Client: A tyrosine sits among arginines on one helix of my target, a DNA-binding response regulator from Actinomycetota. How does a nanobody fare against this site?

The target sequence is: MTSLVIASAATLVHVGLSATLGAAPDLVLVGTASTGAQARTLVADLDPDLVLIESHLYDEDPLALAAGLRQDAPHRGVVLIGAGDGQQTVAALEAGLSAYLPSSATVEMLLATIRHAAVAPGSFTAPDLARALRSRYQERQTLSPREGEVLRHLRTGASLSHIAQTLLVSESTVKTYVSRVYDKLGVHDRTQALAAAARVGLL

The starting nanobody is: EVQLVESGGGLVQAGGSLRLFCAASGFTISGDDVAWLRQAPGKRREWVALIEDDGDSFYADSVKDRFTISRDNAKNTVSLQMNSLKPEDTAIYFCARILGGRISLWGQGTQVTVSS

Structure prediction before any mutation:
């Protein structure tokens, strides 16, 4: 039996997680908190095996709360749920958390992650972890003004020839900028480029 | 039986170089992403470098242009060449296998100490 505390300011998150955990007989929800202060009190009082923190807290930074709770007890698993962005994924890894999951994670992924974090709190789980590490490197690669313009036009669905007309350059020049944008984002096509740019806040 | 073993750590003077190795046993590392992380006493662990299964490599800002990660699939190893070492690089260095979005395996770590 694995005891859990949930921390989130969002009522629907509490309801959804409570229902999901209620269907798992090995997992026992022992408390819920709507603030970081409440979470700290519950964790001190109940000493749960795992704390599940949703990144929507108003009174303090959820990552700082999670890091502190993990540091206070090496046996405690701490899982953070957030937007799934690469920056937070790497920050969660470096803070010593047990996992970072997007709110869009499947129930199967959530339960597997909770179970693993409970038995191996010093490990780390996050979808696309290698991509998150790669993206942190690529965020240092500042797009030139022209590369930024090309990326914005790619978002609109414009063809390369249309982009060339709009920017008053040759199509060959647009292809060069697209290649540089793809290289800096670590991707190989438009769909991947738009997804990668959105994850790192370039769009 | 399934494990990663780091080696090559030691004491080196600032400005020096050191090469770390991460040897896989009980599995073949060639299809996996591998990261190096480090942790100094009393500090949070820090991601250092990543090598993807296709050989592309990526680095933390603090080590970029000084460290090089590479793999040797024939020897079932990943290595970290560390040049221009600074006292701030002093840490225990761990390699980590990334599989399915998880660090599925950690090494025990190898100590690197950079004296001024």
């Amino acid at each position: 039996m694995t005891s859990l505390v949930i921390a989130s300011a969002a009522t629907l998150v509490h309801v959804g997680l409570s229902a999901t955990l209620g269907a798992a007989p090995d997992l026992v929800l022992v408390g819920t908190a709507s603030t970081g202060a409440q979470a700290r009190t519950l964790v001190a009082d109940l000493d749960p095996d795992l704390v599940l923190i949703e990144s929507h807290l108003y009174d303090e930074d959820p990552l700082a709360l999670a890091a502190g709770l993990r540091q206070d007890a090496p046996h405690r698993g701490v899982v953070l749920i957030g937007a799934g962005d690469g920056q937070q994924t790497v920050a969660a890894l470096e803070a010593g958390l047990s996992a970072y999951l997007p709110s869009s994670a499947t129930v199967e992924m959530l339960l597997a992650t909770i179970r693993h974090a409970a038995v191996a709190p010093g490990s780390f789980t996050a979808p696309d972890l290698a991509r998150a590490l790669r993206s942190r490197y690529q965020e240092r690669q500042t797009l030139s003004p022209r590369e930024g313009e090309v990326l914005r036009h790619l978002r609109t669905g414009a063809s390369l020839s249309h982009i060339a007309q709009t920017l008053l350059v040759s199509e060959s020049t647009v292809k060069t900028y697209v290649s540089r944008v793809y290289d800096k984002l670590g991707v190989h096509d438009r769909t991947q480029a738009l997804a990668a740019a959105a994850r790192v806040g370039l769009l | 039986e399934v494990q990663l073993v780091e080696s090559g750590g030691g004491l080196v003077q600032a400005g020096g170089s050191l090469r770390l190795f991460c040897a896989a046993s009980g599995f073949t590392i060639s299809g996996d992403d591998v990261a190096w992380l480090r942790q100094a006493p009393g500090k949070r662990r820090e991601w250092v470098a990543l090598i993807e299964d296709d050989g592309d490599s990526f680095y933390a800002d603090s080590v970029k242009d000084r460290f090089t990660i590479s793999r040797d699939n024939a020897k079932n190893t990943v290595s970290l060449q560390m040049n221009s070492l600074k006292p701030e690089d002093t840490a225990i260095y761990f390699c980590a296998r990334i599989l399915g979005g998880r660090i599925s395996l950690w090494g025990q770590g190898t100590q690197v100490t950079v004296s001024s």

Consultant: Every structure and binding outcome here comes from a model, not a measurement. Numbering runs sequentially along each chain, without an antibody scheme. Each round modifies the best design so far, the incumbent.

Client: Do L50A and F58K improve recognition of the target?

Consultant: No, predicted recognition worsens sharply. In the binder's CDR2, L50 lies against target A130 and L133, and F58 against target R134 and Y137. The variant has no reliable pose. Alanine plausibly leaves a cavity, while lysine brings positive charge toward an arginine.

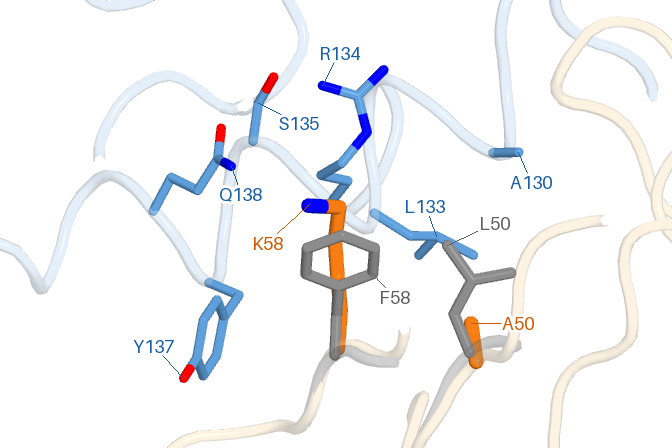
L50A and F58K are overlaid on the incumbent's pose near A130, L133, R134 and Y137, with old side chains gray, new ones orange and target residues blue. Each close-up shows one of several predicted models, with close polar atoms joined by dashes; the text follows the consensus of the predictions, so the two can differ.

Client: What would you expect T28S and S104D to do to binding strength?

Consultant: Probably nothing, by the prediction. Neither binder position, 28 in CDR1 or 104 in CDR3, touches the target steadily before or after. The starting design stays.

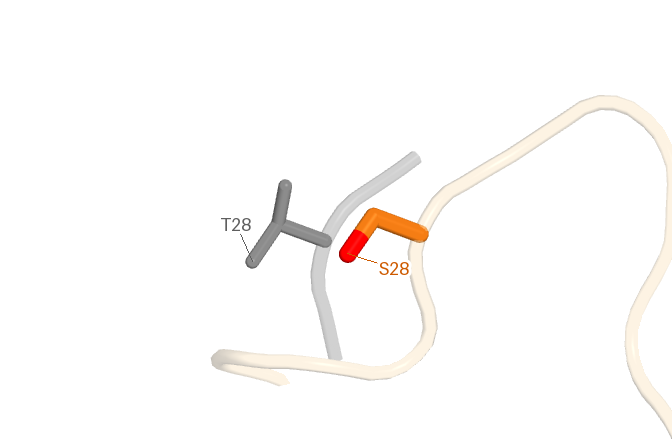
T28S is shown with no target residue close enough to draw.

Client: Is the D33N, L50K, R102S variant a gain or a loss?

Consultant: Seemingly a large loss, with no dependable pose predicted. The binder's D33, in CDR1, meets target A130, and its R102, in CDR3, meets target H116 and T125. Lysine at 50 would bury a charge against nonpolar residues, though any of these substitutions could contribute.

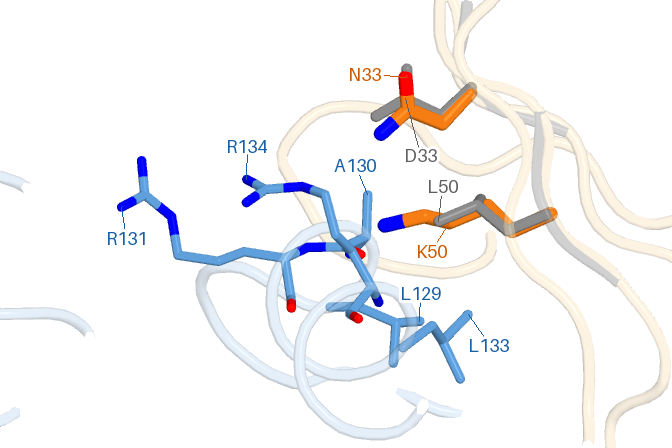
L50K and D33N are overlaid on the incumbent's pose near target A130, L133 and R134.

Client: With L50G and Y59R, does the binder become less sticky?

Consultant: Yes, far less sticky in the model, which cannot place it confidently. Glycine removes the side chain covering target A130 and L133. The binder's Y59, in CDR2, only grazes target Y137, but arginine there may be unwelcome beside an arginine-rich helix.

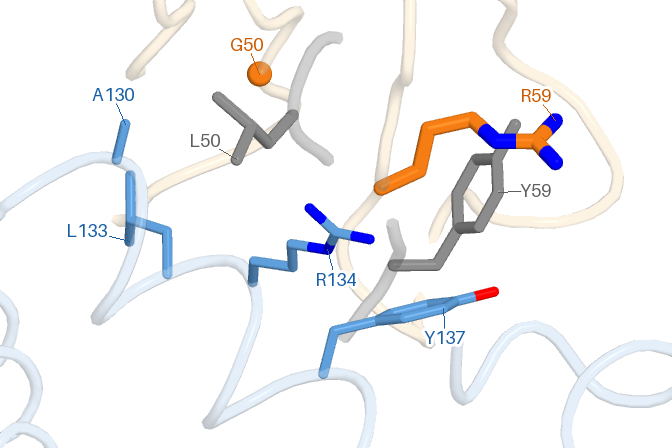
L50G and Y59R appear with target A130, L133, R134 and Y137.

Client: Do E52G and I98D confer better recognition?

Consultant: No, computed recognition is much worse, and the pose becomes uncertain. The binder's E52, in CDR2, forms a salt bridge with target R134, and its I98, in CDR3, rests on target L129. Glycine cannot make that bridge and aspartate suits a leucine poorly, so either could be responsible.

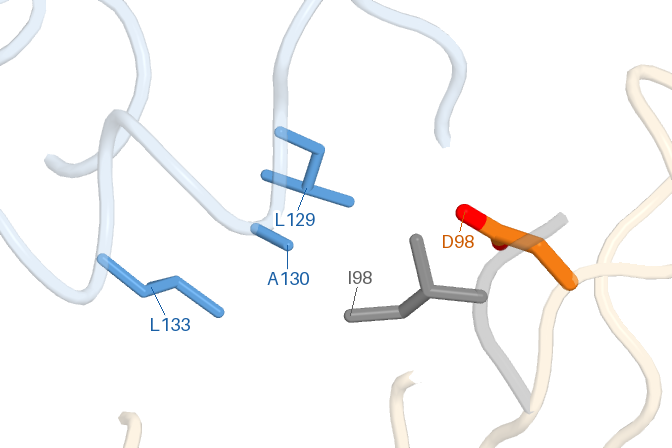
I98D is overlaid on the incumbent's pose beside target L129, A130 and L133.

Client: What should L99Q with S104D do to binding?

Consultant: Probably strengthen it, the model says, so both CDR3 substitutions carry forward. Binder D104 hydrogen-bonds to target H116, which serine did not, while position 99 stays out of steady contact and D33 leaves target A130. Yet S104D beside T28S brings neither that bond nor a gain, so aspartate alone cannot take the credit.

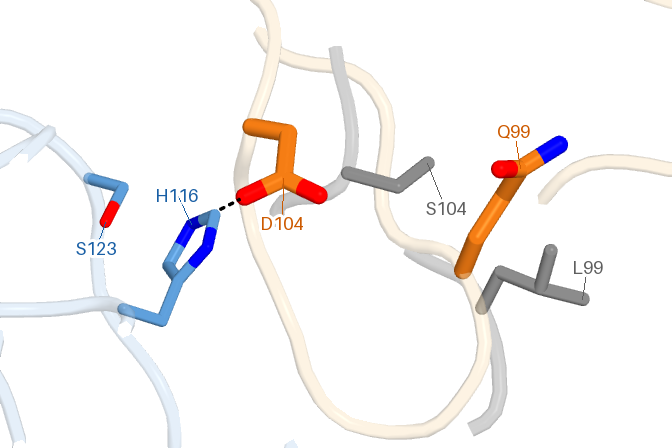
S104D and L99Q are shown with target H116 and S123.

Client: Are D32V and I98F a gain or a loss?

Consultant: A heavy predicted loss, without a trustworthy pose. The binder's D32, in CDR1, has no steady target contact, though it could shape its loop. Phenylalanine keeps position 98 hydrophobic but may be too bulky against target L129.

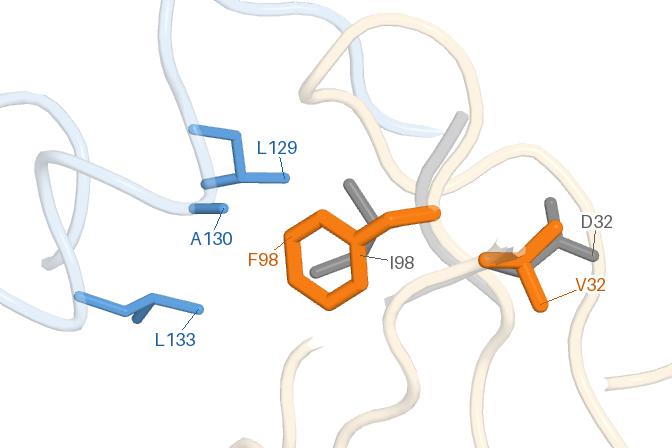
I98F and D32V are overlaid on the incumbent's pose near target L129, A130 and L133.

Client: Do L50F and I103Y make it less sticky?

Consultant: Yes, much less, as modelled, and no pose is convincing. The binder's I103, in CDR3, nestles against target L93 and L129 and pairs backbones with target F124. Rings at 50 and 103 may crowd this nonpolar surface. Smaller, charged and larger replacements for L50 all accompany losses, though never as lone substitutions.

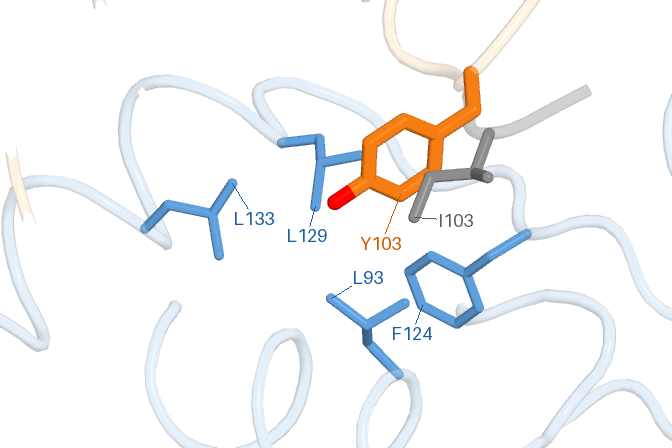
I103Y appears among target L93, F124, L129 and L133.

Client: Does recognition improve with S57A and G101T?

Consultant: Yes, predicted recognition improves, and this becomes the incumbent. In CDR3, binder T101 keeps glycine's backbone hydrogen bond to target A126 and adds packing against A126 and P127. That plausibly outweighs lost contacts between binder W47 and target R136, and binder F58 and target Y137. Position 57, in CDR2, has no steady contact either way, but could matter indirectly.

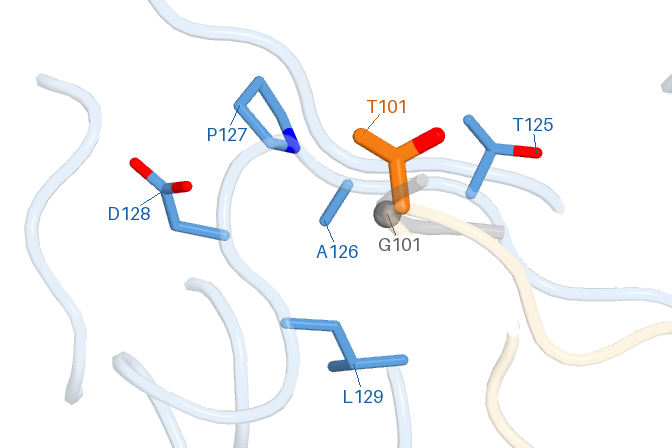
G101T is shown beside target T125, A126 and P127.

Client: What do you expect from I98V and T101S?

Consultant: Probably no change in computed binding, so the incumbent stands. Binder V98 still reaches target L129, and S101 keeps the backbone bond but gives up threonine's packing. Apparently modest trimming is tolerated here.

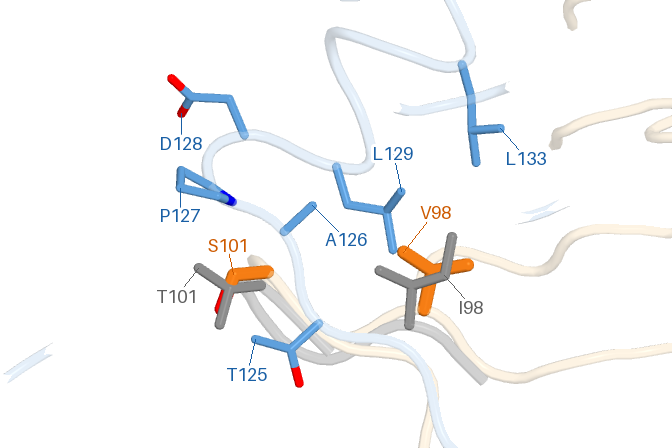
T101S and I98V appear with target A126, P127 and L129.

Client: Is Y59D, T101M and D104E together a gain or a loss?

Consultant: Seemingly a gain in predicted binding, and all three carry forward. Binder D59 replaces tyrosine's glancing contact with a salt bridge and a backbone hydrogen bond to target R140. Binder M101 keeps the hold on target A126 and P127 and extends to M109 and T125. Binder E104 hydrogen-bonds to target H116, which aspartate only brushes in the incumbent. Longer reach and complementary charge may both help, despite binder K64 nearing the like-charged R140.

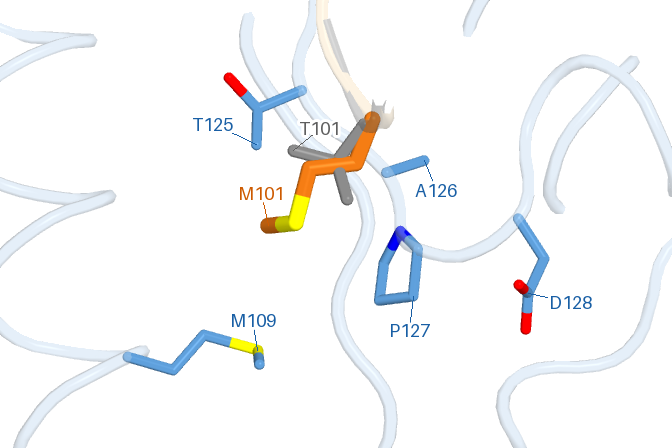
T101M is shown with target M109, T125, A126 and P127.

Client: With F58M and I103T, is the binder less sticky?

Consultant: Yes, far less, according to the model. Binder M58 still touches target R134 and Y137, but T103 loses both the packing on target L129 and the backbone bond to target F124. Threonine may be too small and polar there, although losing the ring at 58 could also matter.

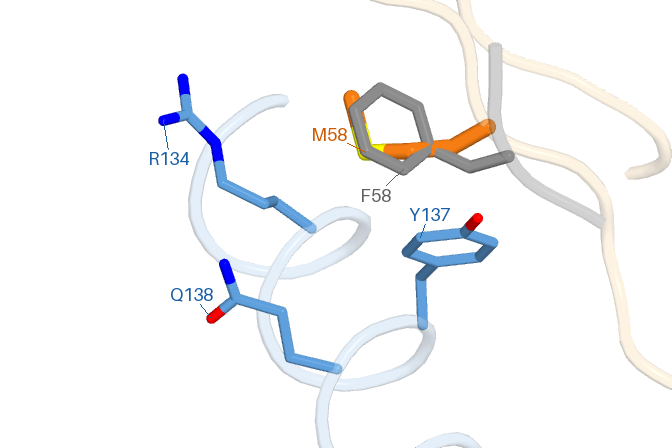
F58M appears beside target R134, Y137 and Q138.

Client: Do F58H and E104T improve recognition?

Consultant: No, it is predicted to worsen greatly. Binder H58 keeps target R134 but loses Y137, and T104 lacks glutamate's bond to target H116. Binder D59 also lets go of target R140. Phenylalanine's nonpolar ring may steady this whole stretch, but neither substitution is isolated.

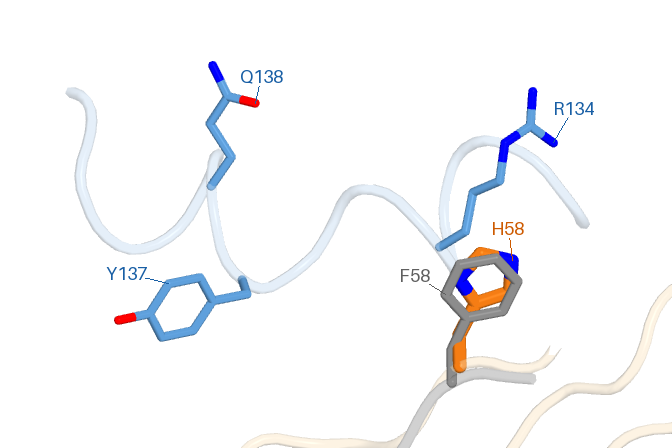
F58H is shown with target R134, Y137 and Q138.

Client: What should D59E and R102F do to binding strength?

Consultant: Probably weaken it, in the prediction. Binder E59 keeps the charge yet loses target R140, as does the salt bridge from framework D61, suggesting that geometry matters too. Binder F102 touches target T125 but gives up arginine's hydrogen bond to it and the contact with H116.

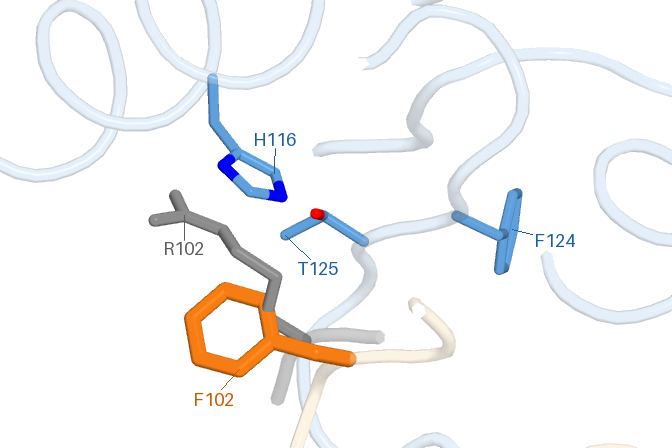
R102F appears near target H116, F124 and T125.

Client: Is the I98V, R102Y, I103L variant a gain or a loss?

Consultant: Seemingly neither; it is a predicted wash, and the incumbent stays. Binder V98 slips off target L129, while L103 keeps the backbone bond and lies against target L93, F124 and L129. Binder Y102 covers target H116 and T125 without arginine's hydrogen bond. These exchanges may cancel.

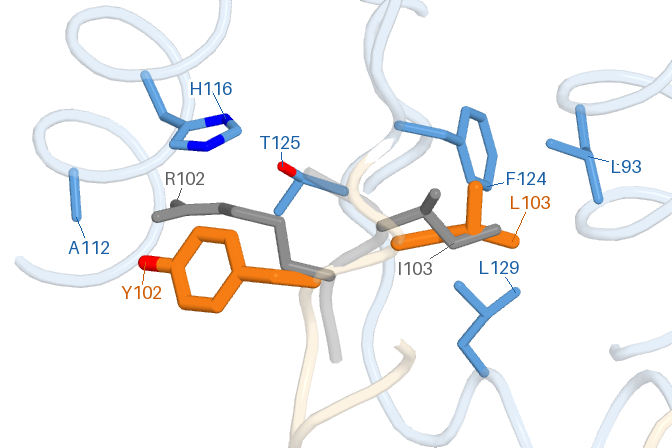
I103L and R102Y are shown with target L93, H116, F124, T125 and L129.

Client: Which design is best overall?

Consultant: The incumbent, carrying S57A, Y59D, L99Q, G101M and S104E. Its predicted binding is far better than the start's, with a confidently modelled interface.

Its sequence is: EVQLVESGGGLVQAGGSLRLFCAASGFTISGDDVAWLRQAPGKRREWVALIEDDGDAFDADSVKDRFTISRDNAKNTVSLQMNSLKPEDTAIYFCARIQGMRIELWGQGTQVTVSS

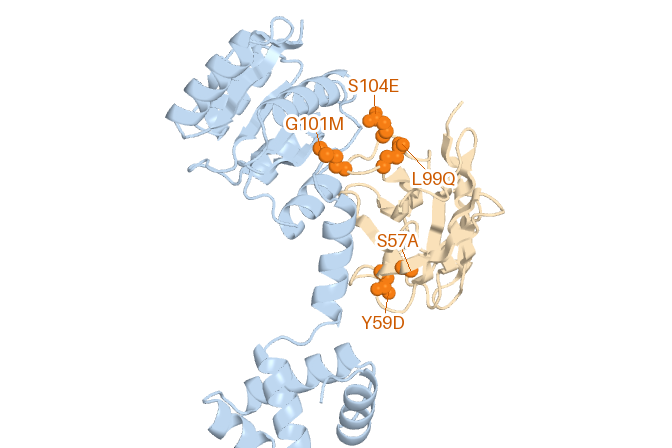
The final complex shows the target in pale blue, the binder in pale orange and the changed side chains as orange spheres.

Client: What does this target want from a binder?

Consultant: The predictions favor aliphatic side chains over target L129, A130 and L133: leucine at binder 50, isoleucine or valine at 98, and isoleucine or leucine at 103. Binder 101 and 103 pair backbones with target A126 and F124, with methionine at 101 adding reach. The binder's framework L37, R45, W47 and W106, never varied here, hold target L93 and E94.

Around that core, they favor binder F58 against target R134 and Y137, and well-placed acids: E52 for target R134, D59 and D61 for target R140, and E104 for target H116. Arginine or tyrosine at binder 102 keeps H116 covered.

They disfavor cavities, charges or aromatic bulk in the core, and added positive charge facing the arginines. Since the substitutions come in groups, each single-position preference remains an inference.